The target is an Aeromonas protein annotated as containing an antitoxin Xre/MbcA/ParS-like toxin-binding domain, and the sequence used here may be just one domain of it. The binding site combines a loop near its N-terminus with nearby helices and the loops that flank them.

Target sequence: MGEKSPFRVATREELLARGYVLSLAELNLPASPELDEIVSVLQTQRGTVALAVWFQSANGWLGSASPADVVRRVSPGEMSDVLHAARREVAPVEHG

The binder is an 82-residue miniprotein built from strands and helices.

Starting design: SMKIYKFDDPENGREIWIFVDEEGDLYVFVDQNGRLRFRQWSREDASRLTIEDLRRVVPGLSESNLRDMYRIARELIRRANQ

Co-folded model of the target and the binder:
Amino acid sequence: MGEKSPFRVATREELLARGYVLSLAELNLPASPELDEIVSVLQTQRGTVALAVWFQSANGWLGSASPADVVRRVSPGEMSDVLHAARREVAPVEHG
Amino acid sequence: SMKIYKFDDPENGREIWIFVDEEGDLYVFVDQNGRLRFRQWSREDASRLTIEDLRRVVPGLSESNLRDMYRIARELIRRANQ
């Protein structure tokens, strides 16, 4: 009998089955010029996986909604909120 | 290809995933009641990873599980830097 371990090897297929995608294309977000701008801001500092993860994660600037959920509501005012959240994500932290 | 580790933590109603991507960035996903949160470290930041960094992301893990998670993270980081 093998070792018991609380951490076990998993697969990318298991992540997908839980609904976690590792590329933006797989999120199937509605296309728009606003989305393109949001993506271009984030891509200055984020690779492919980081970009996808950001869109899927609860965001404090969006009232704990994920950016993906907000984008899917297709509301003009809310797209501006996502853009501001993206700019804050890549902005340097200023002290002093 | 990425190696992914998963921990099922039913006592806290969460699943924890840890991996390093092809760019060397470390990720810890915490899925609790269907809500995903994550932490990302760049390759540079991951090289300085501490157990306390992991405790902050996944509070309430036993010390044994936390040390196991840290050992796994260090292994993933080491492999990514080869």

Every structure and every verdict on binding here comes from computation, with nothing measured at the bench. Each variant makes substitutions in the binder and is compared with the running best, which at first is the starting design.

What does Asp21Trp + Glu23Gln + Arg35His do? In the binder, Asp21 grazes target Val49, Glu23 brushes target Gly47 and Thr48, and Arg35 hydrogen-bonds to target Ser64.

Prediction: Computed binding goes down, so the starting design stays. Trp21 rests against target Leu22 and Val49, but Gln23 makes no lasting contact and His35 lacks the hydrogen bond. The added packing may not repay what is lost, though the three effects cannot be separated.

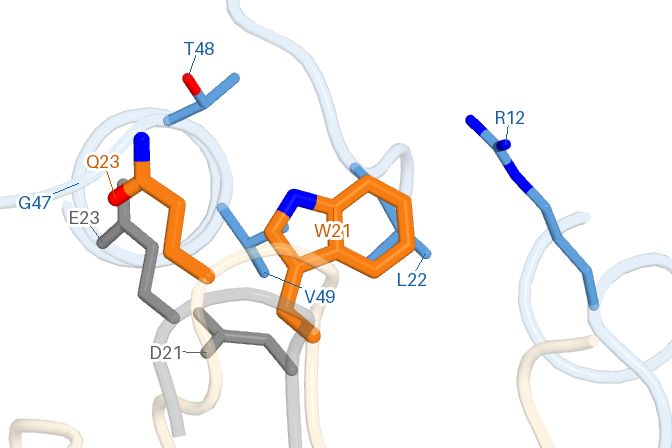
Asp21Trp + Glu23Gln near target Leu22, Gly47, Thr48 and Val49, with old side chains in gray, new ones in orange and target residues in blue. Only one of the repeated predictions is pictured each time, with dashes for its possible hydrogen bonds; some don't hold up in repeat predictions, and the text doesn't count them.

How does Trp17Tyr fare? Binder Trp17, on the second strand, lies against target Ala10, Glu14, Leu15 and Arg18.

Prediction: The modelled interface deteriorates, and tryptophan stays. Of those partners, Tyr17 keeps only Leu15, and binder Phe29 loses its own contact with that leucine. A new salt bridge from binder Lys6 to target Glu14 does not compensate. The smaller ring probably covers too little of this patch.

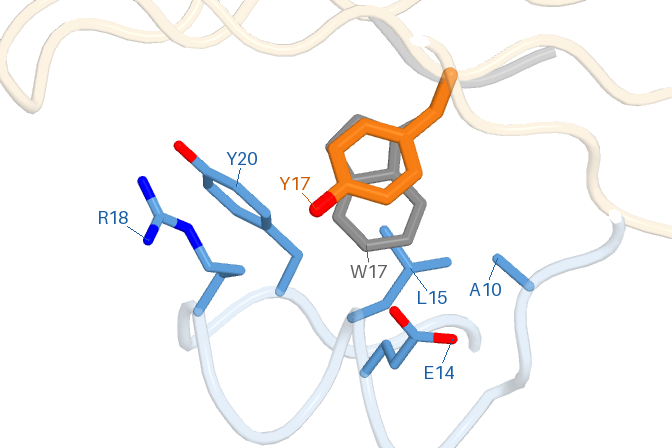
Trp17Tyr beside target Ala10, Glu14, Leu15 and Arg18.

What about Leu36Arg? Binder Leu36 sits on the fourth strand, against target Tyr20.

Prediction: This variant is predicted to bind more tightly and becomes the running best. Arg36 still touches target Tyr20 and adds hydrogen bonds to the backbone of target Arg18 and Gly19. Binder Phe38 gains contact with target Tyr20 and Gln56, while binder Asp31 lets go of that tyrosine. Arginine likely suits the spot because backbone carbonyls at the end of a helix are often free to accept hydrogen bonds.

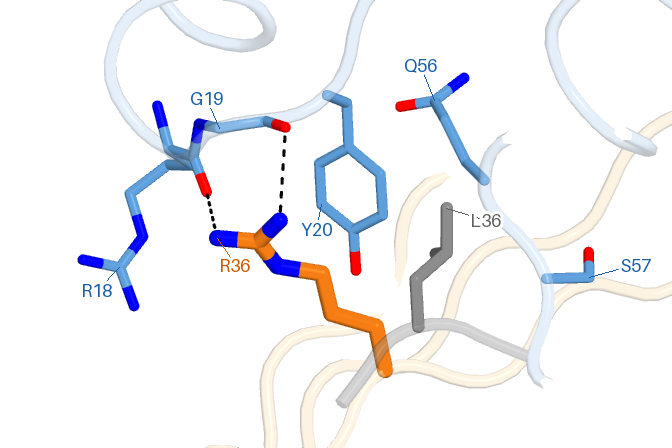
Leu36Arg with target Arg18, Gly19 and Tyr20.

What comes of Asp21Val + Met69Trp + Ile72Leu? Binder Asp21 now touches target Val49, while Met69 and Ile72, on the binder's third helix, meet target Phe7.

Prediction: The combination is predicted to destabilize the complex severely and is dropped. All three new residues keep the same partners, but binder Phe19 loses target Val49 and binder Phe29 loses target Leu15 and Leu22, even as other contacts form. The altered shapes may disturb packing across the sheet, with no single substitution clearly responsible.

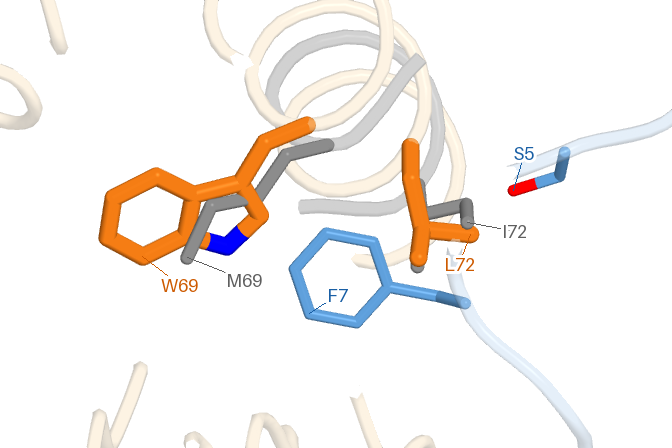
Met69Trp + Ile72Leu near target Ser5 and Phe7.

How does the complex respond to Lys6Thr + Glu23Asp + Asp68Glu? Binder Lys6 pairs backbone to backbone with target Arg8. Binder Glu23 only skims target Gly47 and Thr48, as binder Asp68 does target Ser5 and Pro6.

Prediction: Computed binding holds about steady, and the running best stands. Thr6 preserves the backbone bond and touches target Arg8 and Ala10, Asp23 remains peripheral, and Glu68 reaches target Ser5. These extra contacts seem to add little.

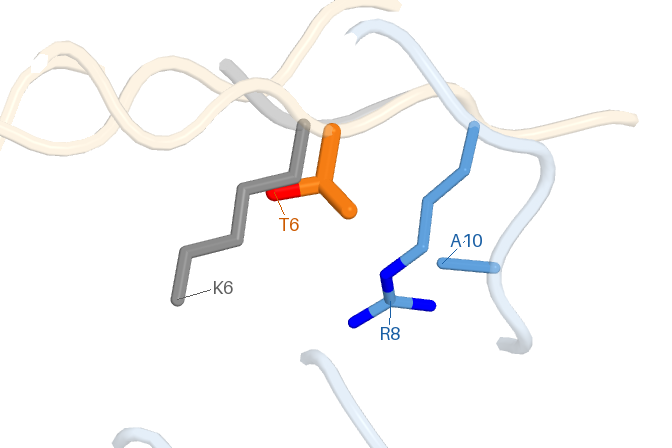
Lys6Thr alongside target Arg8 and Ala10.

What happens with Asp68Leu? The binder's aspartate, on the third helix, makes only glancing contact with target Ser5 and Pro6.

Prediction: The modelled interaction is essentially unchanged, so Asp68 remains in the binder. Leucine settles against target Pro6 and Phe7, but perhaps this edge is too exposed for a hydrophobic contact to count for much.

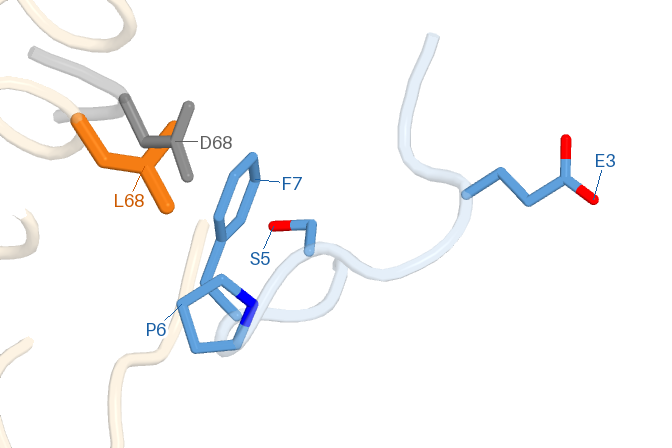
Asp68Leu near target Ser5, Pro6 and Phe7.

And Tyr5His? Binder Tyr5, on the first strand, leans on target Phe7 and Val9.

Prediction: The variant is predicted to bind about as tightly and is not adopted. His5 keeps target Val9 but loses target Phe7, which suggests that this particular ring contact is dispensable.

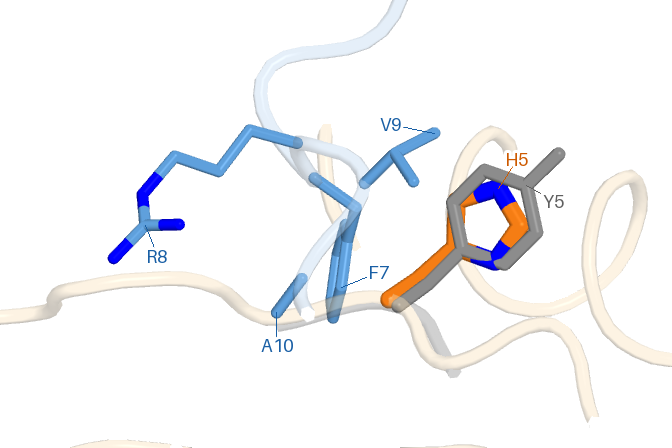
Tyr5His beside target Phe7, Arg8 and Val9.

What is the effect of Lys6Ile + Phe7Lys + Asn65Glu? Binder Lys6 bonds to the backbone of target Arg8. The binder's Phe7 nestles against the target's Pro6 and Phe7, which binder Asn65 just grazes.

Prediction: Computed binding goes down sharply, and the variant is discarded. Ile6 keeps the backbone bond, Lys7 touches target Phe7 and hydrogen-bonds to the backbone of target Ser5, and Glu65 meets target Lys4. The binder shifts, and its Ile4 and Trp17 lose their packing against target Ala10. Putting a charge into a hydrophobic cluster is a plausible cause, but it is not tested alone.

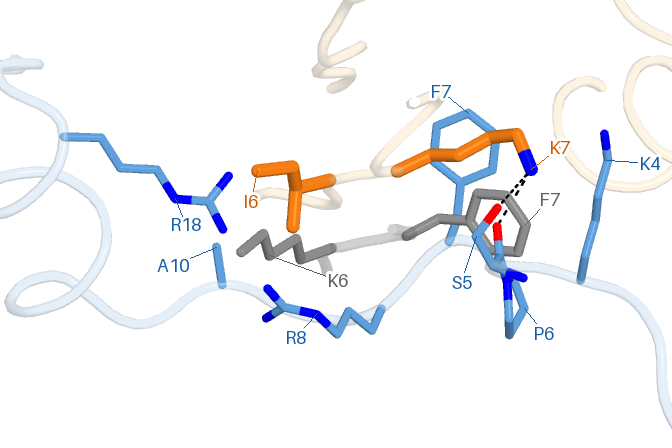
Lys6Ile + Phe7Lys among target Ser5, Pro6, Phe7, Arg8 and Ala10.

Where does Ile4Trp + Tyr27Leu + Arg71Ser lead? Binder Ile4 shares a backbone hydrogen bond with target Ala10 and touches it along with target Arg12 and Leu15. Binder Tyr27 covers target Val49, Ala50 and Val53 and bonds to that alanine's backbone. Binder Arg71 brushes target Ser5.

Prediction: The modelled interaction gets much weaker, so none is kept. Trp4 retains the old contacts and adds target Leu22, Leu27 merely touches target Ala50, and Ser71 has no stable partner. Losing the tyrosine's reach and hydrogen bond may be costly, though tryptophan's bulk could also contribute.

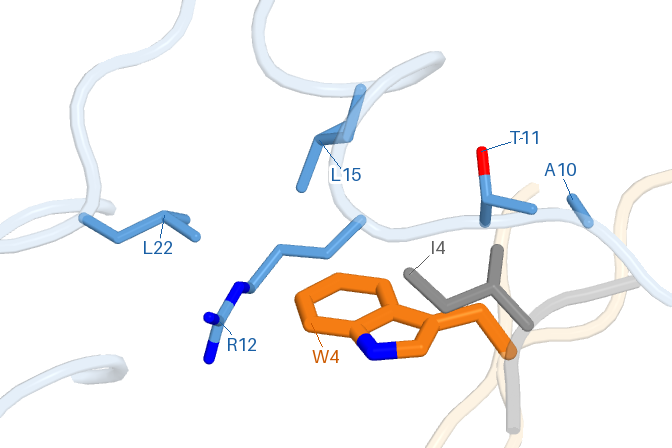
Ile4Trp with target Ala10, Arg12, Leu15 and Leu22.

What does Gln40Arg do? Binder Gln40, on the fourth strand, hydrogen-bonds to target Arg46.

Prediction: The substitution is predicted to stabilize the complex and joins Leu36Arg in the running best. Arg40 lies against target Arg46 and Ala50, bringing two positive charges close together. Arginines can stack despite their charge, so the added packing may outweigh the repulsion.

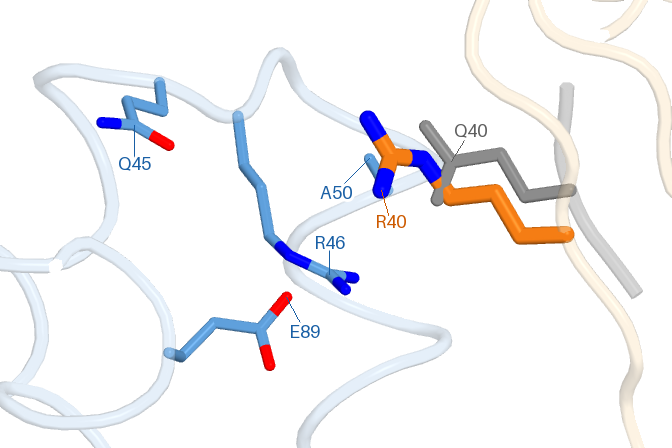
Gln40Arg near target Gln45, Arg46, Ala50 and Glu89.

How does Lys3Leu + Lys6Phe + Phe38Met compare? Binder Lys3 has no regular partner, and binder Lys6 bonds to the backbone of target Arg8, close to its like charge. Binder Phe38 touches target Tyr20, Val53, Gln56 and Ser57.

Prediction: The modelled interface neither improves nor deteriorates appreciably, leaving the running best in place. Leu3 finds target Val9 and Phe6 rests on target Arg8, while Met38 keeps only target Tyr20 and Gln56. Small gains and losses may cancel.

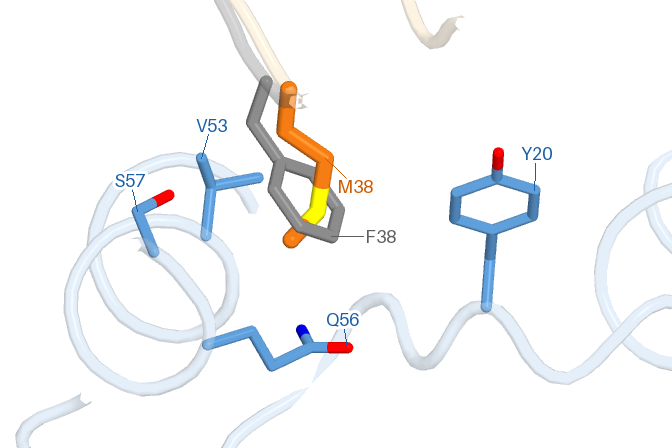
Phe38Met beside target Tyr20, Val53, Gln56 and Ser57.

What about Asp21Trp alone? Binder Asp21, on the second strand, contacts target Val49.

Prediction: This variant is predicted to bind far more weakly and is rejected. Trp21 touches the same valine, and binder Met2 gains target Arg12, so the contacts do not explain the drop. Since the earlier variants with tryptophan or valine here also lost ground, aspartate's charge or shape may matter.

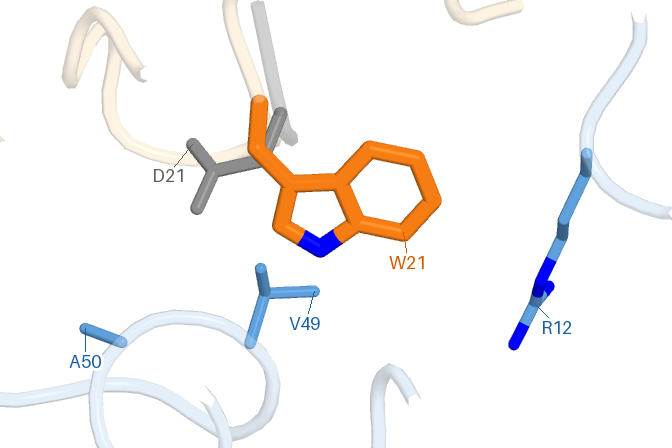
Asp21Trp with target Arg12, Val49 and Ala50.

What follows from Tyr5Phe? It removes the hydroxyl from a binder ring that touches target Phe7 and Val9.

Prediction: Computed binding stays about level, and tyrosine is retained. Phe5 has the same partners, so the hydroxyl appears unimportant, in keeping with the histidine result.

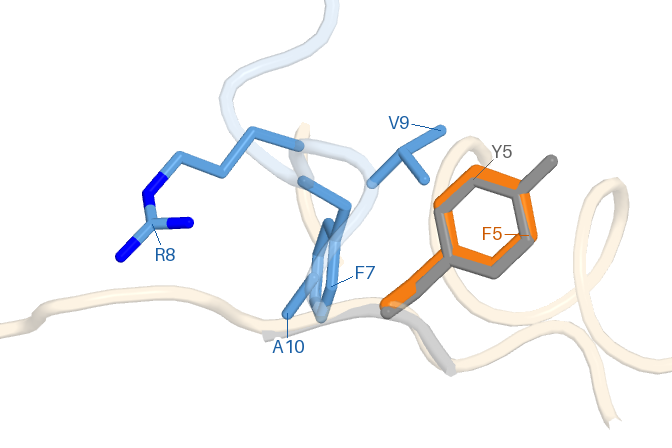
Tyr5Phe alongside target Phe7, Arg8 and Val9.

How does Lys3Leu fare by itself? Lys3, in the binder's opening loop, makes no persistent contact with the target.

Prediction: The complex is predicted to be about as stable, and the substitution is left out. Leu3 again reaches target Val9, and a hydrogen bond appears between binder Asp31 and target Tyr20, but neither seems to contribute much.

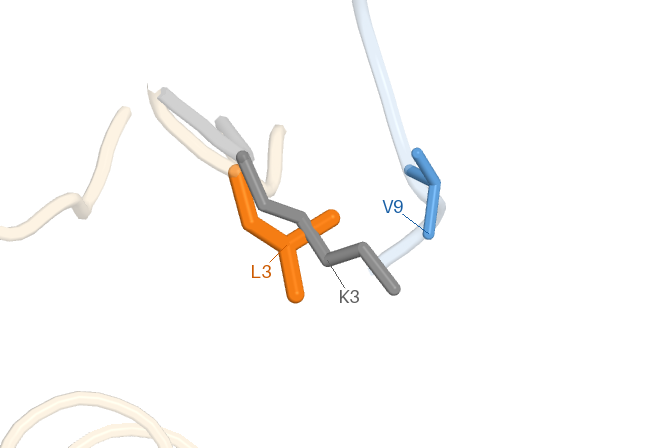
Lys3Leu next to target Val9.

What happens with Lys6Tyr? Binder Lys6 pairs with the backbone of target Arg8 while their positive side chains sit close together.

Prediction: The modelled interaction hardly moves, so lysine stays. Tyr6 keeps the backbone bond and lies along the arginine. Removing the like charge brings no clear benefit, perhaps because water already screens it.

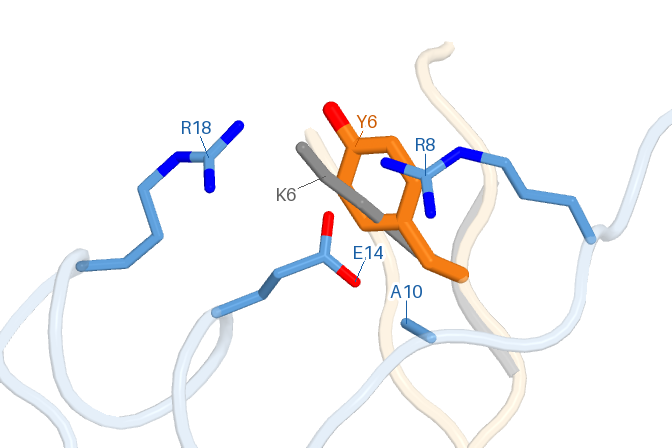
Lys6Tyr near target Arg8, Ala10, Glu14 and Arg18.

And Lys6Asn? This puts a short polar side chain in place of the same lysine beside target Arg8.

Prediction: Computed binding is again much the same, and the running best is unchanged. Asn6 keeps the backbone pairing and adds another hydrogen bond to target Arg8. The backbone bond, present with every residue tried here, probably matters more than the side chain.

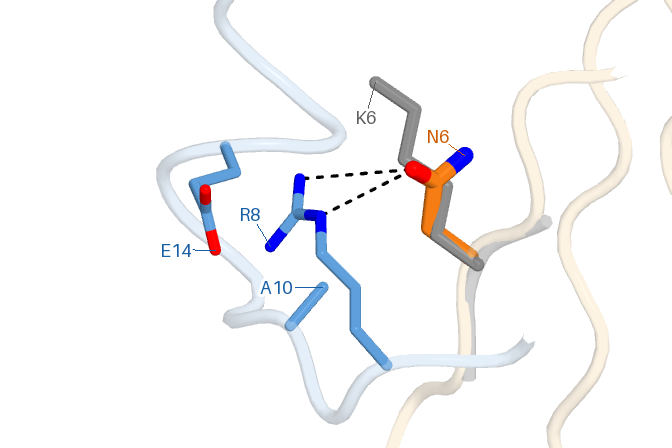
Lys6Asn with target Arg8, Ala10 and Glu14.

What does the charge reversal Arg36Glu do? Binder Arg36 hydrogen-bonds to the backbone of target Arg18 and Gly19 and rests on target Gly19 and Tyr20.

Prediction: The modelled interaction gets weaker, and arginine stays. Glu36 touches only target Tyr20, as the original leucine did. Neither side chain can donate hydrogen bonds to backbone carbonyls, which likely explains why arginine outperforms both.

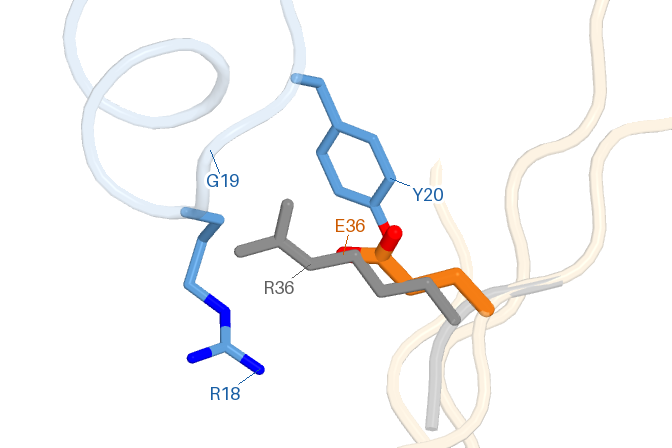
Arg36Glu beside target Arg18, Gly19 and Tyr20.

What comes of Lys6Phe + Glu23Leu + Phe38Met? Binder Lys6 pairs with target Arg8, binder Glu23 skims target Gly47, and binder Phe38 meets target Tyr20, Val53, Gln56 and Ser57.

Prediction: The modelled interface improves, and all three enter the running best. The binder settles into a shifted position. Phe6 keeps its backbone bond and touches target Ala10, Leu15 and Arg18, Leu23 reaches target Gln45 and Arg46, and Met38 lies on target Val53, Trp54 and Ser57. Binder Trp17 gains target Leu22 and loses target Glu14, and binder Ile4 stops packing against target Ala10 and Arg12. Lys6Phe + Phe38Met made no difference alongside Lys3Leu, which points toward Leu23, although it may need the other two.

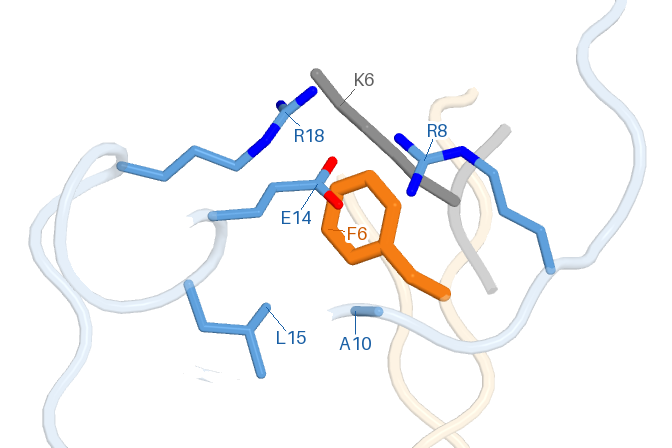
Lys6Phe among target Arg8, Ala10, Leu15 and Arg18.

How does Ile4Glu fare? Binder Ile4 now touches target Leu15 and still shares a backbone hydrogen bond with target Ala10.

Prediction: The substitution is predicted to destabilize the complex greatly, so isoleucine stays. Glu4 keeps the backbone bond but loses target Leu15, and binder Lys3 slips off target Val9. A charged group is probably costly on this nonpolar patch.

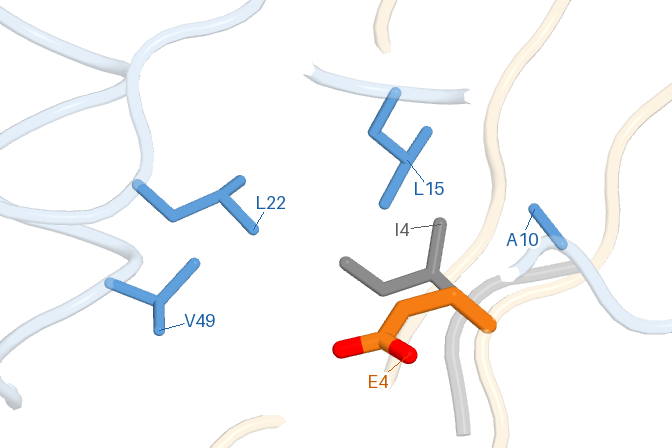
Ile4Glu near target Ala10, Leu15, Leu22 and Val49.

The best design overall carries Lys6Phe + Glu23Leu + Leu36Arg + Phe38Met + Gln40Arg. It is predicted to bind far more tightly than the starting design, and its interface is modelled with confidence.

Final design: SMKIYFFDDPENGREIWIFVDELGDLYVFVDQNGRRRMRRWSREDASRLTIEDLRRVVPGLSESNLRDMYRIARELIRRANQ

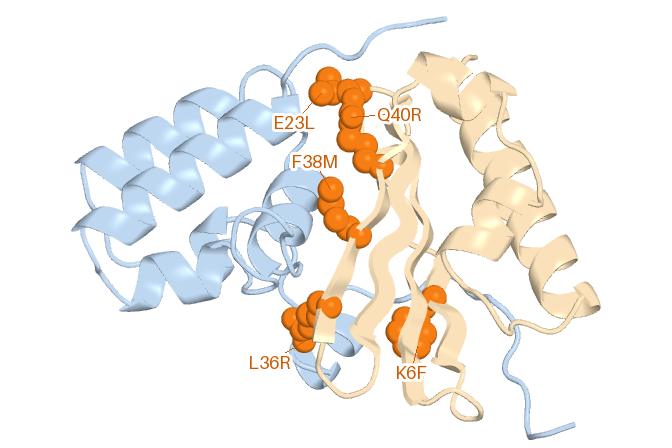
The final complex, with the target in pale blue, the binder in pale orange and the side chains that differ from the start as orange spheres.

So what does this target want from a binder? The predictions favor backbone pairing of binder positions 4 and 6 with target Ala10 and Arg8, backed by a broad hydrophobic face. In the final model, binder Ile4, Phe6 and Trp17 meet target Leu15. Binder Phe19, Tyr27, Phe29 and Met38 cover the target helix bearing Val49, Ala50 and Val53, while binder Phe7, Met69 and Ile72 gather around the target's own Phe7.

Around that face, the clearest predicted gains come from arginine at binder position 36, donating hydrogen bonds to the target backbone around Gly19, and at position 40, lying against target Arg46. Leucine at binder position 23 is favored in company with Phe6 and Met38. Binder positions 3, 5, 6 and 68 tolerate the single substitutions tried, and extra contacts there do not by themselves raise computed binding.

The predictions argue against glutamate at binder position 4 or 36, a smaller ring at 17 and tryptophan at 21. Replacing binder Phe7, Tyr27, Met69 or Ile72 also looks risky, although that evidence comes only from combined substitutions.